# Designing a nanobody against a DUF2283 domain-containing protein

The target is a DUF2283 domain-containing protein from a Chloroflexota bacterium.

Target sequence: MMLIEYDPEADALYIRLTKDESGHGEVSHTRELDEQRRVDIGEADEVIGVEILWASQGFTLAGLPQRREIGEALNSLGTFASVS

Starting nanobody, numbered sequentially along the chain: QVQLQESGGGLVQAGGSLRLSCAASGRTSRINMMGWFRQAPGKEREFVAAIIPFSDNTYDADSVKGRFAISRDNAKNTVYLQMNSLKPEDTAVYYCAASRVLTSDMSPKYFSYWGQGTQVTVSS

The predicted pose of the binder on its target:
């Protein structure tokens, strides 16, 4: 189950990709895809989540882990402009 | 740290209309969704409608689609539920709820904040 959080003051979107419904997972390190997009990785090399900065200005899904599932979740919400 | 206060419940004849209001106060900046659930005696709490405050996207349960409309007042951290063509089976306690997450799974477990509820009774 994919949980999405948005902070309107920071214009930051966080997409939690862990399969744990509690959402608990410690970030070991973060991989920067570009200035806008970061992927949090756990100690077992599992993906914890994705952070998107300036989310209201649009962003691409290219290179994101679980790209198809993220795209489907965002499309079902209809709130953010994303490009596959 | 978010308080929700419902108003507008009451007794109404079948076919009638009623408008519920929910005012949010406290730390409301991180609310990603607001909405309504209802619970009839002996039944589980079920989703009715929700709105995303910063985009005005709305979601309705199939059982109320076309009859109920959720909306909000940008200036007041208030959401409304306009209920038209009311039926006896709409009788329930209606709860305002708020979530810090965006989800299309409208399960009550994703809503962290709840009002006390307001009774809606639809007589035939």
């Amino acid at each position: 189950m994919m949980l999405i959080e948005y902070d309107p003051e920071a214009d930051a979107l966080y997409i939690r990709l862990t399969k744990d419904e509690s959402g608990h997972g410690e970030v070991s390190h973060t991989r920067e895809l570009d200035e806008q997009r970061r992927v949090d990785i756990g100690e077992a090399d599992e993906v914890i989540g994705v952070e998107i900065l300036w989310a209201s200005q649009g962003f691409t899904l290219a290179g994101l882990p679980q790209r198809r599932e993220i795209g489907e979740a965002l499309n079902s919400l209809g709130t953010f402009a994303s490009v596959s | 740290q978010v308080q929700l206060q419902e108003s507008g419940g009451g007794l109404v004849q079948a076919g009638g209309s009623l408008r519920l209001s929910c005012a949010a106060s406290g730390r409301t900046s991180r609310i990603n969704m607001m909405g309504w659930f209802r619970q009839a005696p002996g039944k589980e709490r079920e989703f009715v409608a929700a709105i995303i405050p910063f985009s005005d996207n709305t979601y309705d349960a199939d059982s109320v689609k076309g009859r109920f409309a959720i909306s909000r007042d940008n200036a007041k951290n208030t959401v409304y539920l306009q209920m038209n063509s009311l039926k006896p089976e709409d009788t329930a306690v209606y709860y305002c709820a708020a979530s810090r997450v965006l989800t299309s799974d409208m399960s009550p477990k994703y809503f962290s904040y709840w009002g006390q509820g307001t009774q809606v009774t639809v007589s035939s």

All structures and binding changes here are computed predictions, not laboratory measurements.

## 1. Phe54Tyr

Does the binder attach to the target better after Phe54Tyr? No, it is predicted to attach less well. In the binder's CDR2 loop, Phe54 rests against target Tyr6 and Thr79. Tyrosine keeps Tyr6 but trades Thr79 for Pro8, so the added hydroxyl may push the ring into a poorer position.

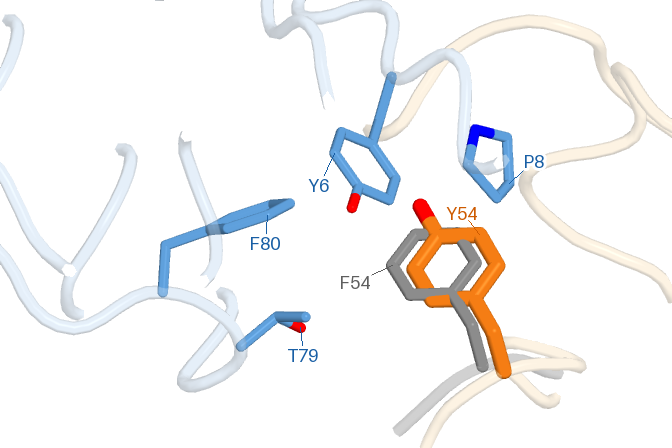
Phe54Tyr near target Tyr6, Pro8, Thr79 and Phe80, with the old side chain gray, the new one orange and target residues blue. In every panel, a dashed line is a polar contact in that particular model; a bond that most other predictions lack is treated as absent in the text.

## 2. Leu102Met

Is there any binding benefit from Leu102Met? Yes, a predicted benefit, and this becomes the best design so far. Either side chain lets this CDR3 position form a backbone hydrogen bond with target Ile4 and nestle against Ile4 and Leu77. Methionine reaches target Thr79 instead of Phe80, and its flexible, unbranched chain probably fits this greasy patch better. Binder Phe54 loses Thr79, but Ile52 gains target Leu77, Asn57 settles against target Gly78, and Arg30 adds a salt bridge to target Glu5.

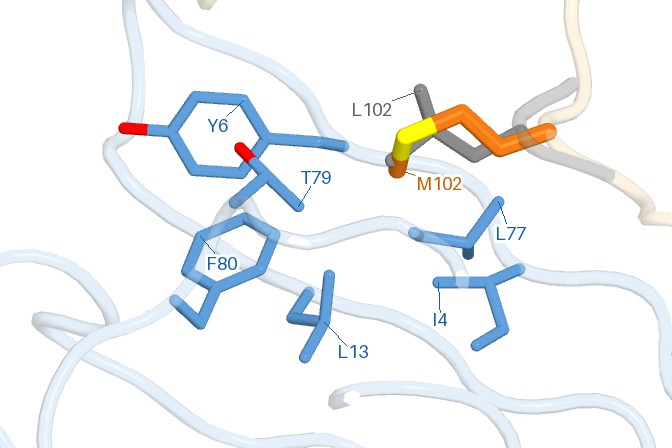
Leu102Met among target Ile4, Tyr6, Leu13, Leu77, Thr79 and Phe80.

## 3. Ser29Arg and Tyr59Asn

Do Ser29Arg and Tyr59Asn together raise, lower or preserve binding? They preserve it in the prediction, and neither is kept. In CDR1, Ser29 only grazes the target, whereas arginine forms a salt bridge with target Glu9. In CDR2, the shorter Asn59 gives up tyrosine's contact with target Leu77, including a hydrogen bond to its backbone. The changes may cancel, or both may matter little.

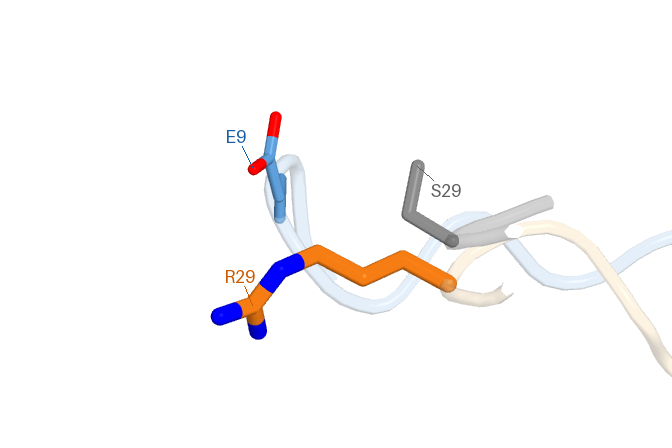
Ser29Arg beside target Glu9.

## 4. Asn32Ser

After Asn32Ser, does the binder hold the target more or less avidly? Much less avidly, the prediction suggests. Asn32 in CDR1 both hydrogen-bonds to the backbone of target Tyr6 and lies snugly against that residue. Serine keeps a hydrogen bond but loses the close fit, so the length and shape of asparagine seem to matter.

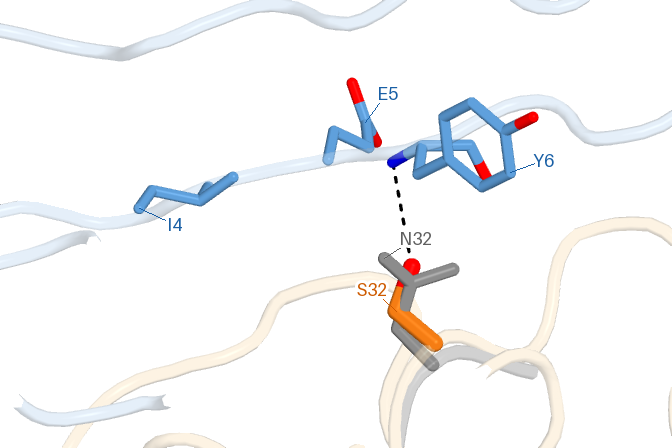
Asn32Ser beside target Ile4, Glu5 and Tyr6.

## 5. Asn57Tyr and Met102Leu

Does the variant with Asn57Tyr and Met102Leu retain less affinity than the best design so far? Yes, it is predicted to retain less. Tyr57 in CDR2 still touches target Gly78 but lacks asparagine's hydrogen bonds to the backbone of Leu77 and Gly78. Leu102 misses target Thr79, and binder Arg30 loses its salt bridge to target Asp7. Restoring leucine undoes an earlier gain, so tyrosine's share is unclear.

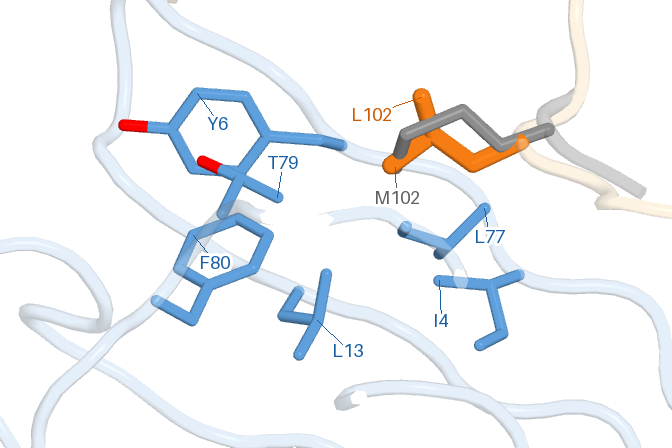
Met102Leu among target Ile4, Tyr6, Leu13, Leu77, Thr79 and Phe80.

## 6. Arg30Gln, Phe54Asn and Arg100Leu

Can I order Arg30Gln, Phe54Asn and Arg100Leu together without worrying about losing binding? No, binding is expected to drop. The neutral replacements remove the salt bridges from Arg30 to target Glu5 and Asp7, and from Arg100 in CDR3 to Glu5. Asn54 stays against target Tyr6 and adds a hydrogen bond to Thr79. Losing both positive charges near this acidic stretch may be costly, though no mutation is isolated here.

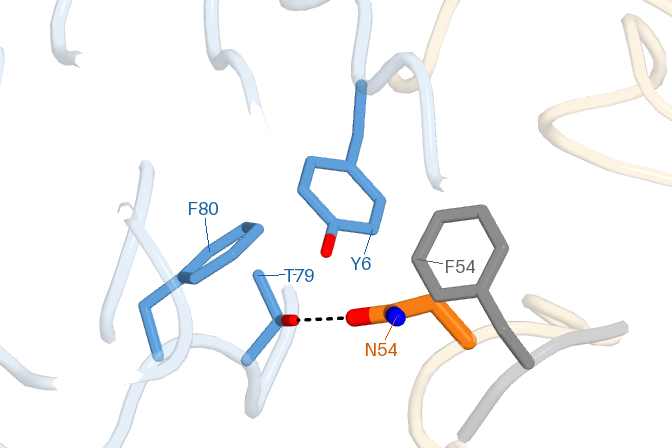
Phe54Asn near target Tyr6, Thr79 and Phe80.

## 7. Tyr59Asp and Thr103Ala

Would you say the binder attaches better with Tyr59Asp and Thr103Ala? No, the predicted attachment is weaker. Asp59 loses tyrosine's hold on target Leu77 and brings a negative charge toward an acidic protein. In CDR3, Thr103 leans on target Leu3, which the smaller alanine only brushes. Either change could be responsible.

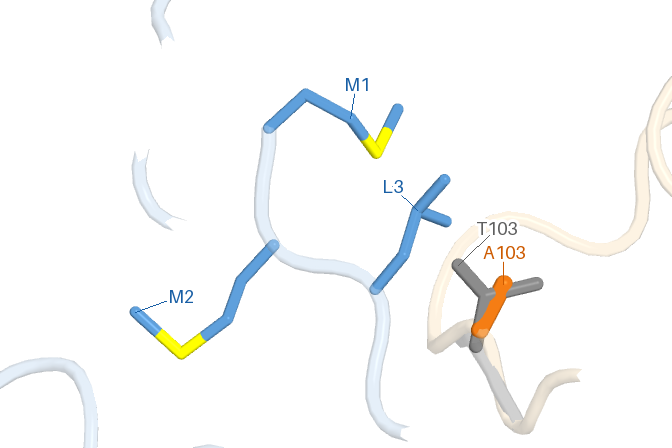
Thr103Ala beside target Met1, Met2 and Leu3.

## 8. Phe54Lys and Tyr110Met

Do Phe54Lys and Tyr110Met bring any benefit? None: the pair is a predicted liability. The binder docks differently, with Lys54 no longer holding target Tyr6. Position 110 in CDR3 leaves target Met1 and Leu3 for Thr18. Removing both aromatic rings may loosen the original arrangement, but the shift obscures each mutation's role.

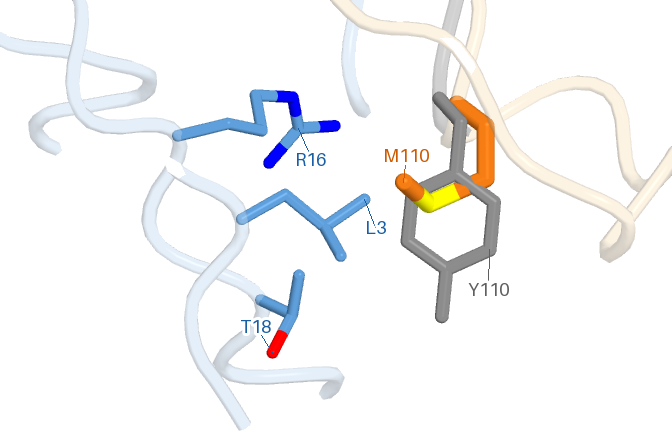
Tyr110Met with target Leu3, Arg16 and Thr18, the old binder laid onto the new pose.

## 9. Arg30Ser, Val101Asn and Met102Tyr

Consider Arg30Ser, Val101Asn and Met102Tyr. What happens to binding? It falls sharply in the prediction, and the binder cannot be placed reliably, so its new contacts are unknown. The mutations remove Arg30's salt bridges, make the CDR3 valine against target Leu3 polar, and put a bulky ring where methionine fits among target Ile4, Leu77 and Thr79. Disturbed hydrophobic packing is a plausible cause.

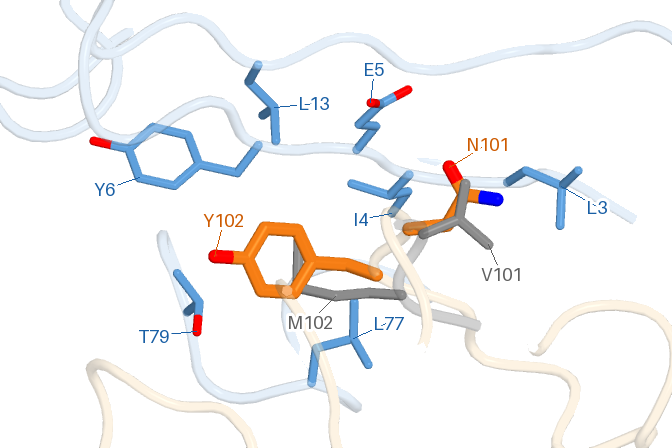
Met102Tyr and Val101Asn with target Leu3, Ile4, Glu5, Tyr6, Leu13, Leu77 and Thr79.

## 10. Phe54Arg and Tyr59Phe

With Phe54Arg and Tyr59Phe, is binding more or less avid? More avid, by prediction, and both mutations enter the best design so far. Arg54 keeps target Tyr6, reaches Phe80 and hydrogen-bonds to Thr79, as suits a long side chain that can lie along aromatic rings while offering a polar tip. Phe59 stays against target Leu77 without tyrosine's hydrogen bond. Binder Ser55 now bonds to the Leu77 backbone, while Asn57 switches to that of target Ser76. The gain belongs to the pair.

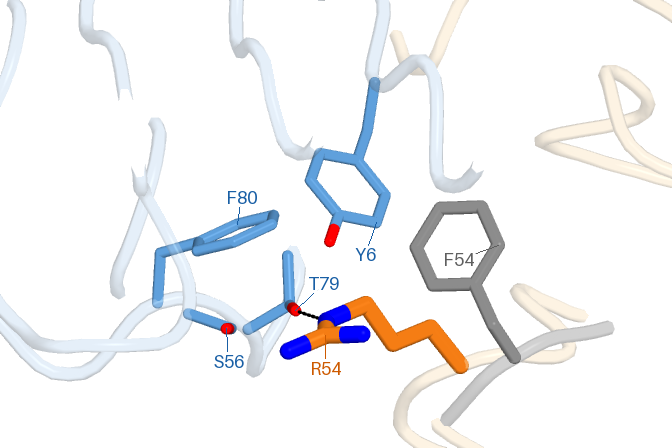
Phe54Arg near target Tyr6, Ser56, Thr79 and Phe80.

## 11. Asp105Phe and Tyr110His

Does a variant carrying Asp105Phe and Tyr110His retain less affinity than the best design so far? Yes, its computed affinity is lower. Phe105 in CDR3 touches target Met1 just as aspartate does, gaining no partner for its ring. His110 keeps target Leu3 but loses Asp20. These modest contact changes do not clearly explain the drop.

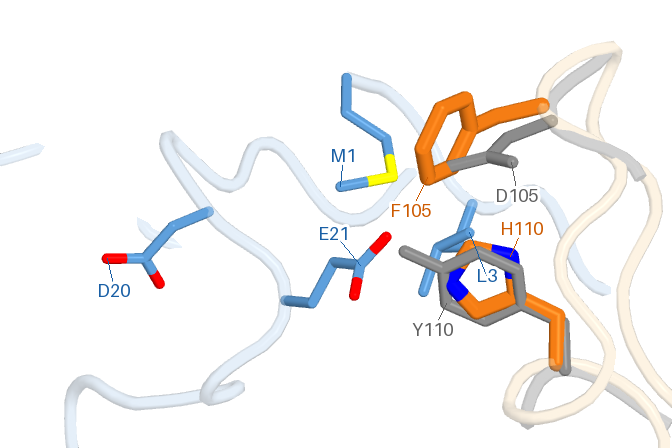
Tyr110His and Asp105Phe near target Met1, Leu3, Asp20 and Glu21.

## 12. Arg54Leu, Ser55Asn and Asn57Lys

Could I order Arg54Leu, Ser55Asn and Asn57Lys without losing binding? Yes, predicted binding holds steady, though the mutations are not kept. Leu54 still covers target Tyr6 and Phe80 but cannot hydrogen-bond to Thr79. Lys57 remains against target Leu77 without the bond to Ser76. Asn55 bonds to the backbone of both target Leu77 and Gly78, which may compensate.

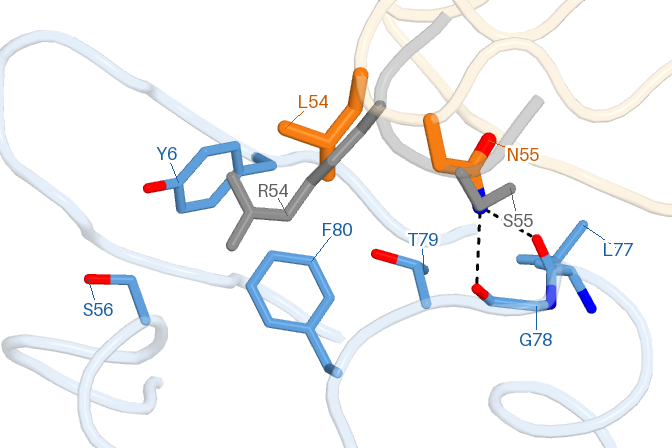
Arg54Leu and Ser55Asn near target Tyr6, Ser56, Leu77, Gly78, Thr79 and Phe80.

## 13. Arg54Leu, Met102Leu and Lys109Ile

Do Arg54Leu, Met102Leu and Lys109Ile help the binder attach? No, it is modelled as attaching far less well. Leu54 again lacks the bond to target Thr79, and Leu102 keeps target Ile4 but loses Leu77 and Thr79. Binder Ser55 also lets go of target Leu77 and Gly78, while CDR3 position 109 has no lasting contact before or after. Since Leu54 is tolerated in the previous variant, the loss of methionine is a likely contributor.

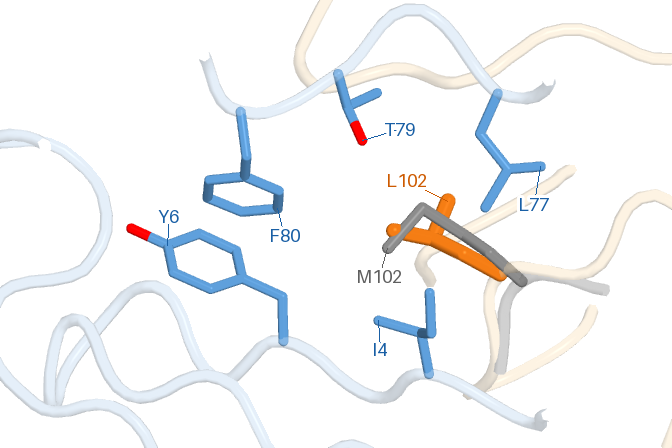
Met102Leu among target Ile4, Tyr6, Leu77, Thr79 and Phe80.

## 14. Arg30Tyr, Met102Leu and Tyr110Val

Is anything gained from Arg30Tyr, Met102Leu and Tyr110Val? No, they are a severe predicted liability, and no trustworthy binding arrangement emerges. The residues replaced supply salt bridges to target Glu5 and Asp7, the fit against Ile4, Leu77 and Thr79, and contact with Leu3 and Asp20. Leu102 is already suspect, but the blame cannot be divided.

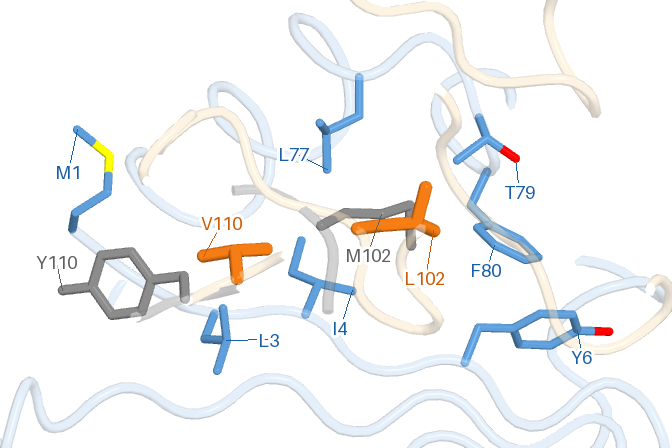
Met102Leu and Tyr110Val with target Met1, Leu3, Ile4, Tyr6, Leu77, Thr79 and Phe80.

## 15. Thr103Ile

Does Thr103Ile raise, lower or preserve binding? It lowers predicted binding. Both side chains are branched and rest on target Leu3, but the hydrogen bond to the backbone of target Met2 disappears with isoleucine. Threonine's hydroxyl seems more useful here than extra hydrophobic bulk.

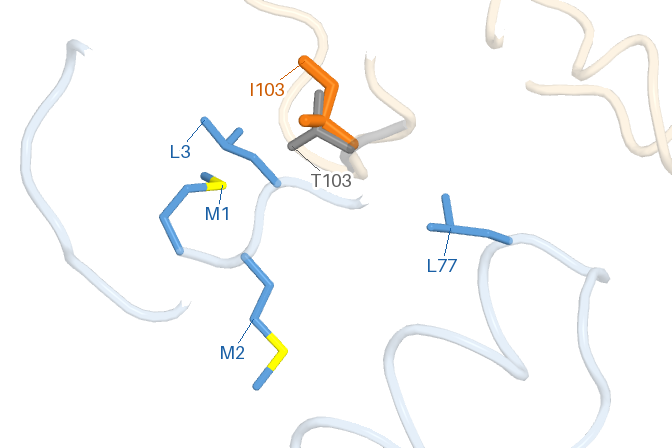
Thr103Ile near target Met1, Met2, Leu3 and Leu77.

## 16. Phe59Met

After Phe59Met, does the binder bind more or less avidly? Apparently neither: computed binding is about unchanged, and phenylalanine stays. Methionine fails to maintain the ring's contact with target Leu77, which suggests that this contact contributes little.

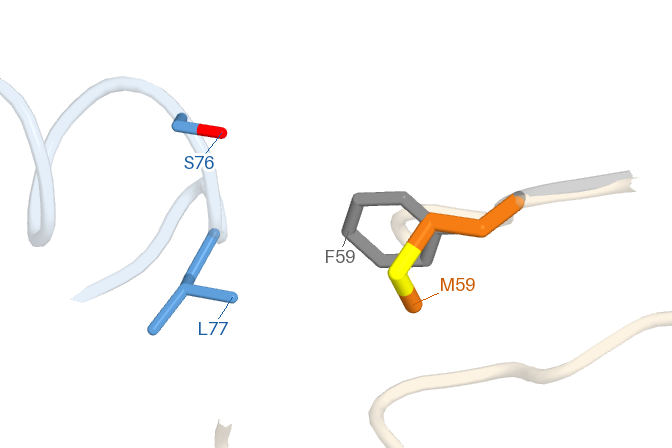
Phe59Met near target Ser76 and Leu77.

## 17. Arg30Ser

Does the Arg30Ser variant retain less affinity than the best design so far? No, it is predicted to retain about the same, and arginine stays. Serine gives up the salt bridges to target Glu5 and Asp7, and binder Asn32 loses its close fit against target Tyr6. The contacts do not explain this tolerance, although salt bridges exposed to water often add little. Losing Arg30 alone therefore seems unlikely to explain the earlier drops.

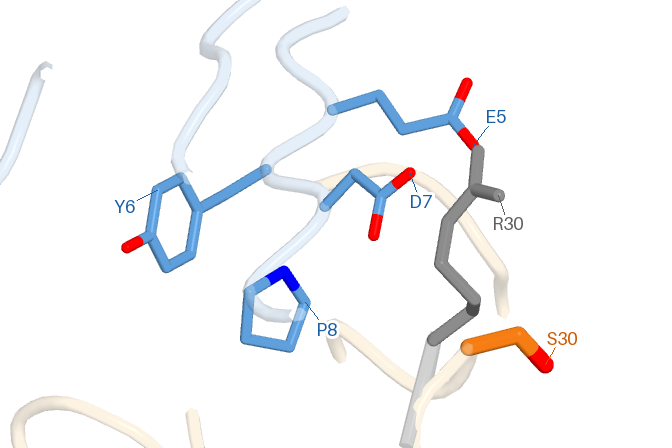
Arg30Ser near target Glu5, Tyr6, Asp7 and Pro8.

## 18. Asn57Lys and Met102Ile

Can I order Asn57Lys with Met102Ile and count on keeping binding? No, a large drop is expected. Lys57 preserves asparagine's contacts with target Ser76 and Leu77. Ile102 keeps the backbone bond to target Ile4 but no longer nestles against it, and the hydrogen bonds from binder Arg54 to target Thr79 and binder Thr103 to target Met2 vanish. Lys57 is tolerated in variant 12, so isoleucine's branched shape is the likelier cause.

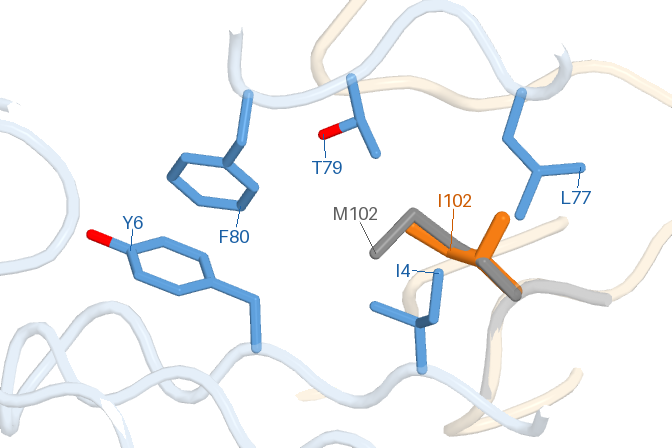
Met102Ile among target Ile4, Tyr6, Leu77, Thr79 and Phe80.

## 19. Asn57Thr, Tyr110Val and Ser112Asp

Does the binder attach better after Asn57Thr, Tyr110Val and Ser112Asp? Yes, it is predicted to attach better, and all three are kept. Thr57 stays against target Leu77 and moves its hydrogen bond from the Ser76 backbone to that of Leu77, while binder Arg54 settles against target Thr79. Val110 loses target Asp20 and only skims Leu3, and CDR3 position 112 stays out of steady contact. A tighter CDR2 fit may explain the gain, but no single mutation can be credited.

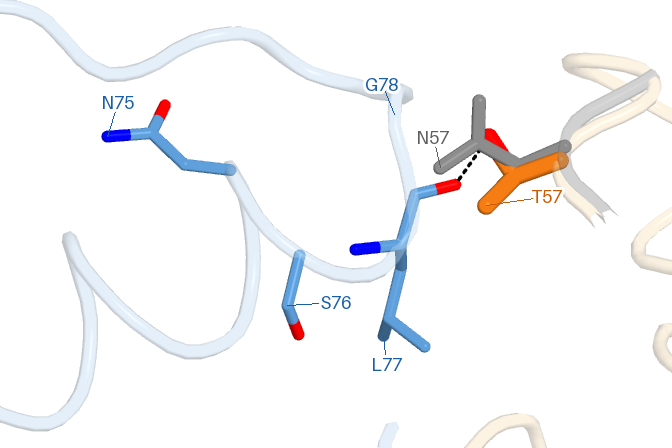
Asn57Thr near target Asn75, Ser76, Leu77 and Gly78.

## The overall best design

Variant 19 is the overall best, with a confidently modelled interface and far better predicted binding than the start. It carries Phe54Arg, Asn57Thr, Tyr59Phe, Leu102Met, Tyr110Val and Ser112Asp.

Final sequence: QVQLQESGGGLVQAGGSLRLSCAASGRTSRINMMGWFRQAPGKEREFVAAIIPRSDTTFDADSVKGRFAISRDNAKNTVYLQMNSLKPEDTAVYYCAASRVMTSDMSPKVFDYWGQGTQVTVSS

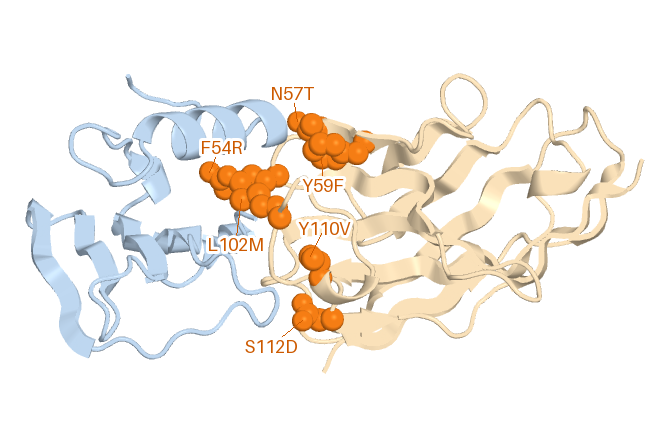
The final complex, with the target pale blue, the binder pale orange and side chains that differ from the start as orange spheres.

## What does this target want from a binder?

The predictions favor a binder that grips both the target's N-terminal stretch, Met1 to Tyr6, and its Leu77 to Phe80 segment. Binder Met102 links the two, bonding to the target Ile4 backbone while fitting among Ile4, Leu77 and Thr79. Alongside it, the predictions favor Asn32 against target Tyr6 and Thr103 bonded to the target Met2 backbone, with Val101 resting on target Leu3.

In CDR2, the favored combination has a long side chain at 54 that reaches target Tyr6 and Phe80, as arginine does. Small polar residues, Ser55 and Thr57, bond to the target Leu77 backbone. Binder positions 30 and 59 look more forgiving, and the tyrosine at 110 is dispensable in the final combination.

The predictions argue against serine at 32, isoleucine at 103 and tyrosine at 54. They also disfavor branched or bulky replacements for Met102, although only leucine is compared with it in isolation.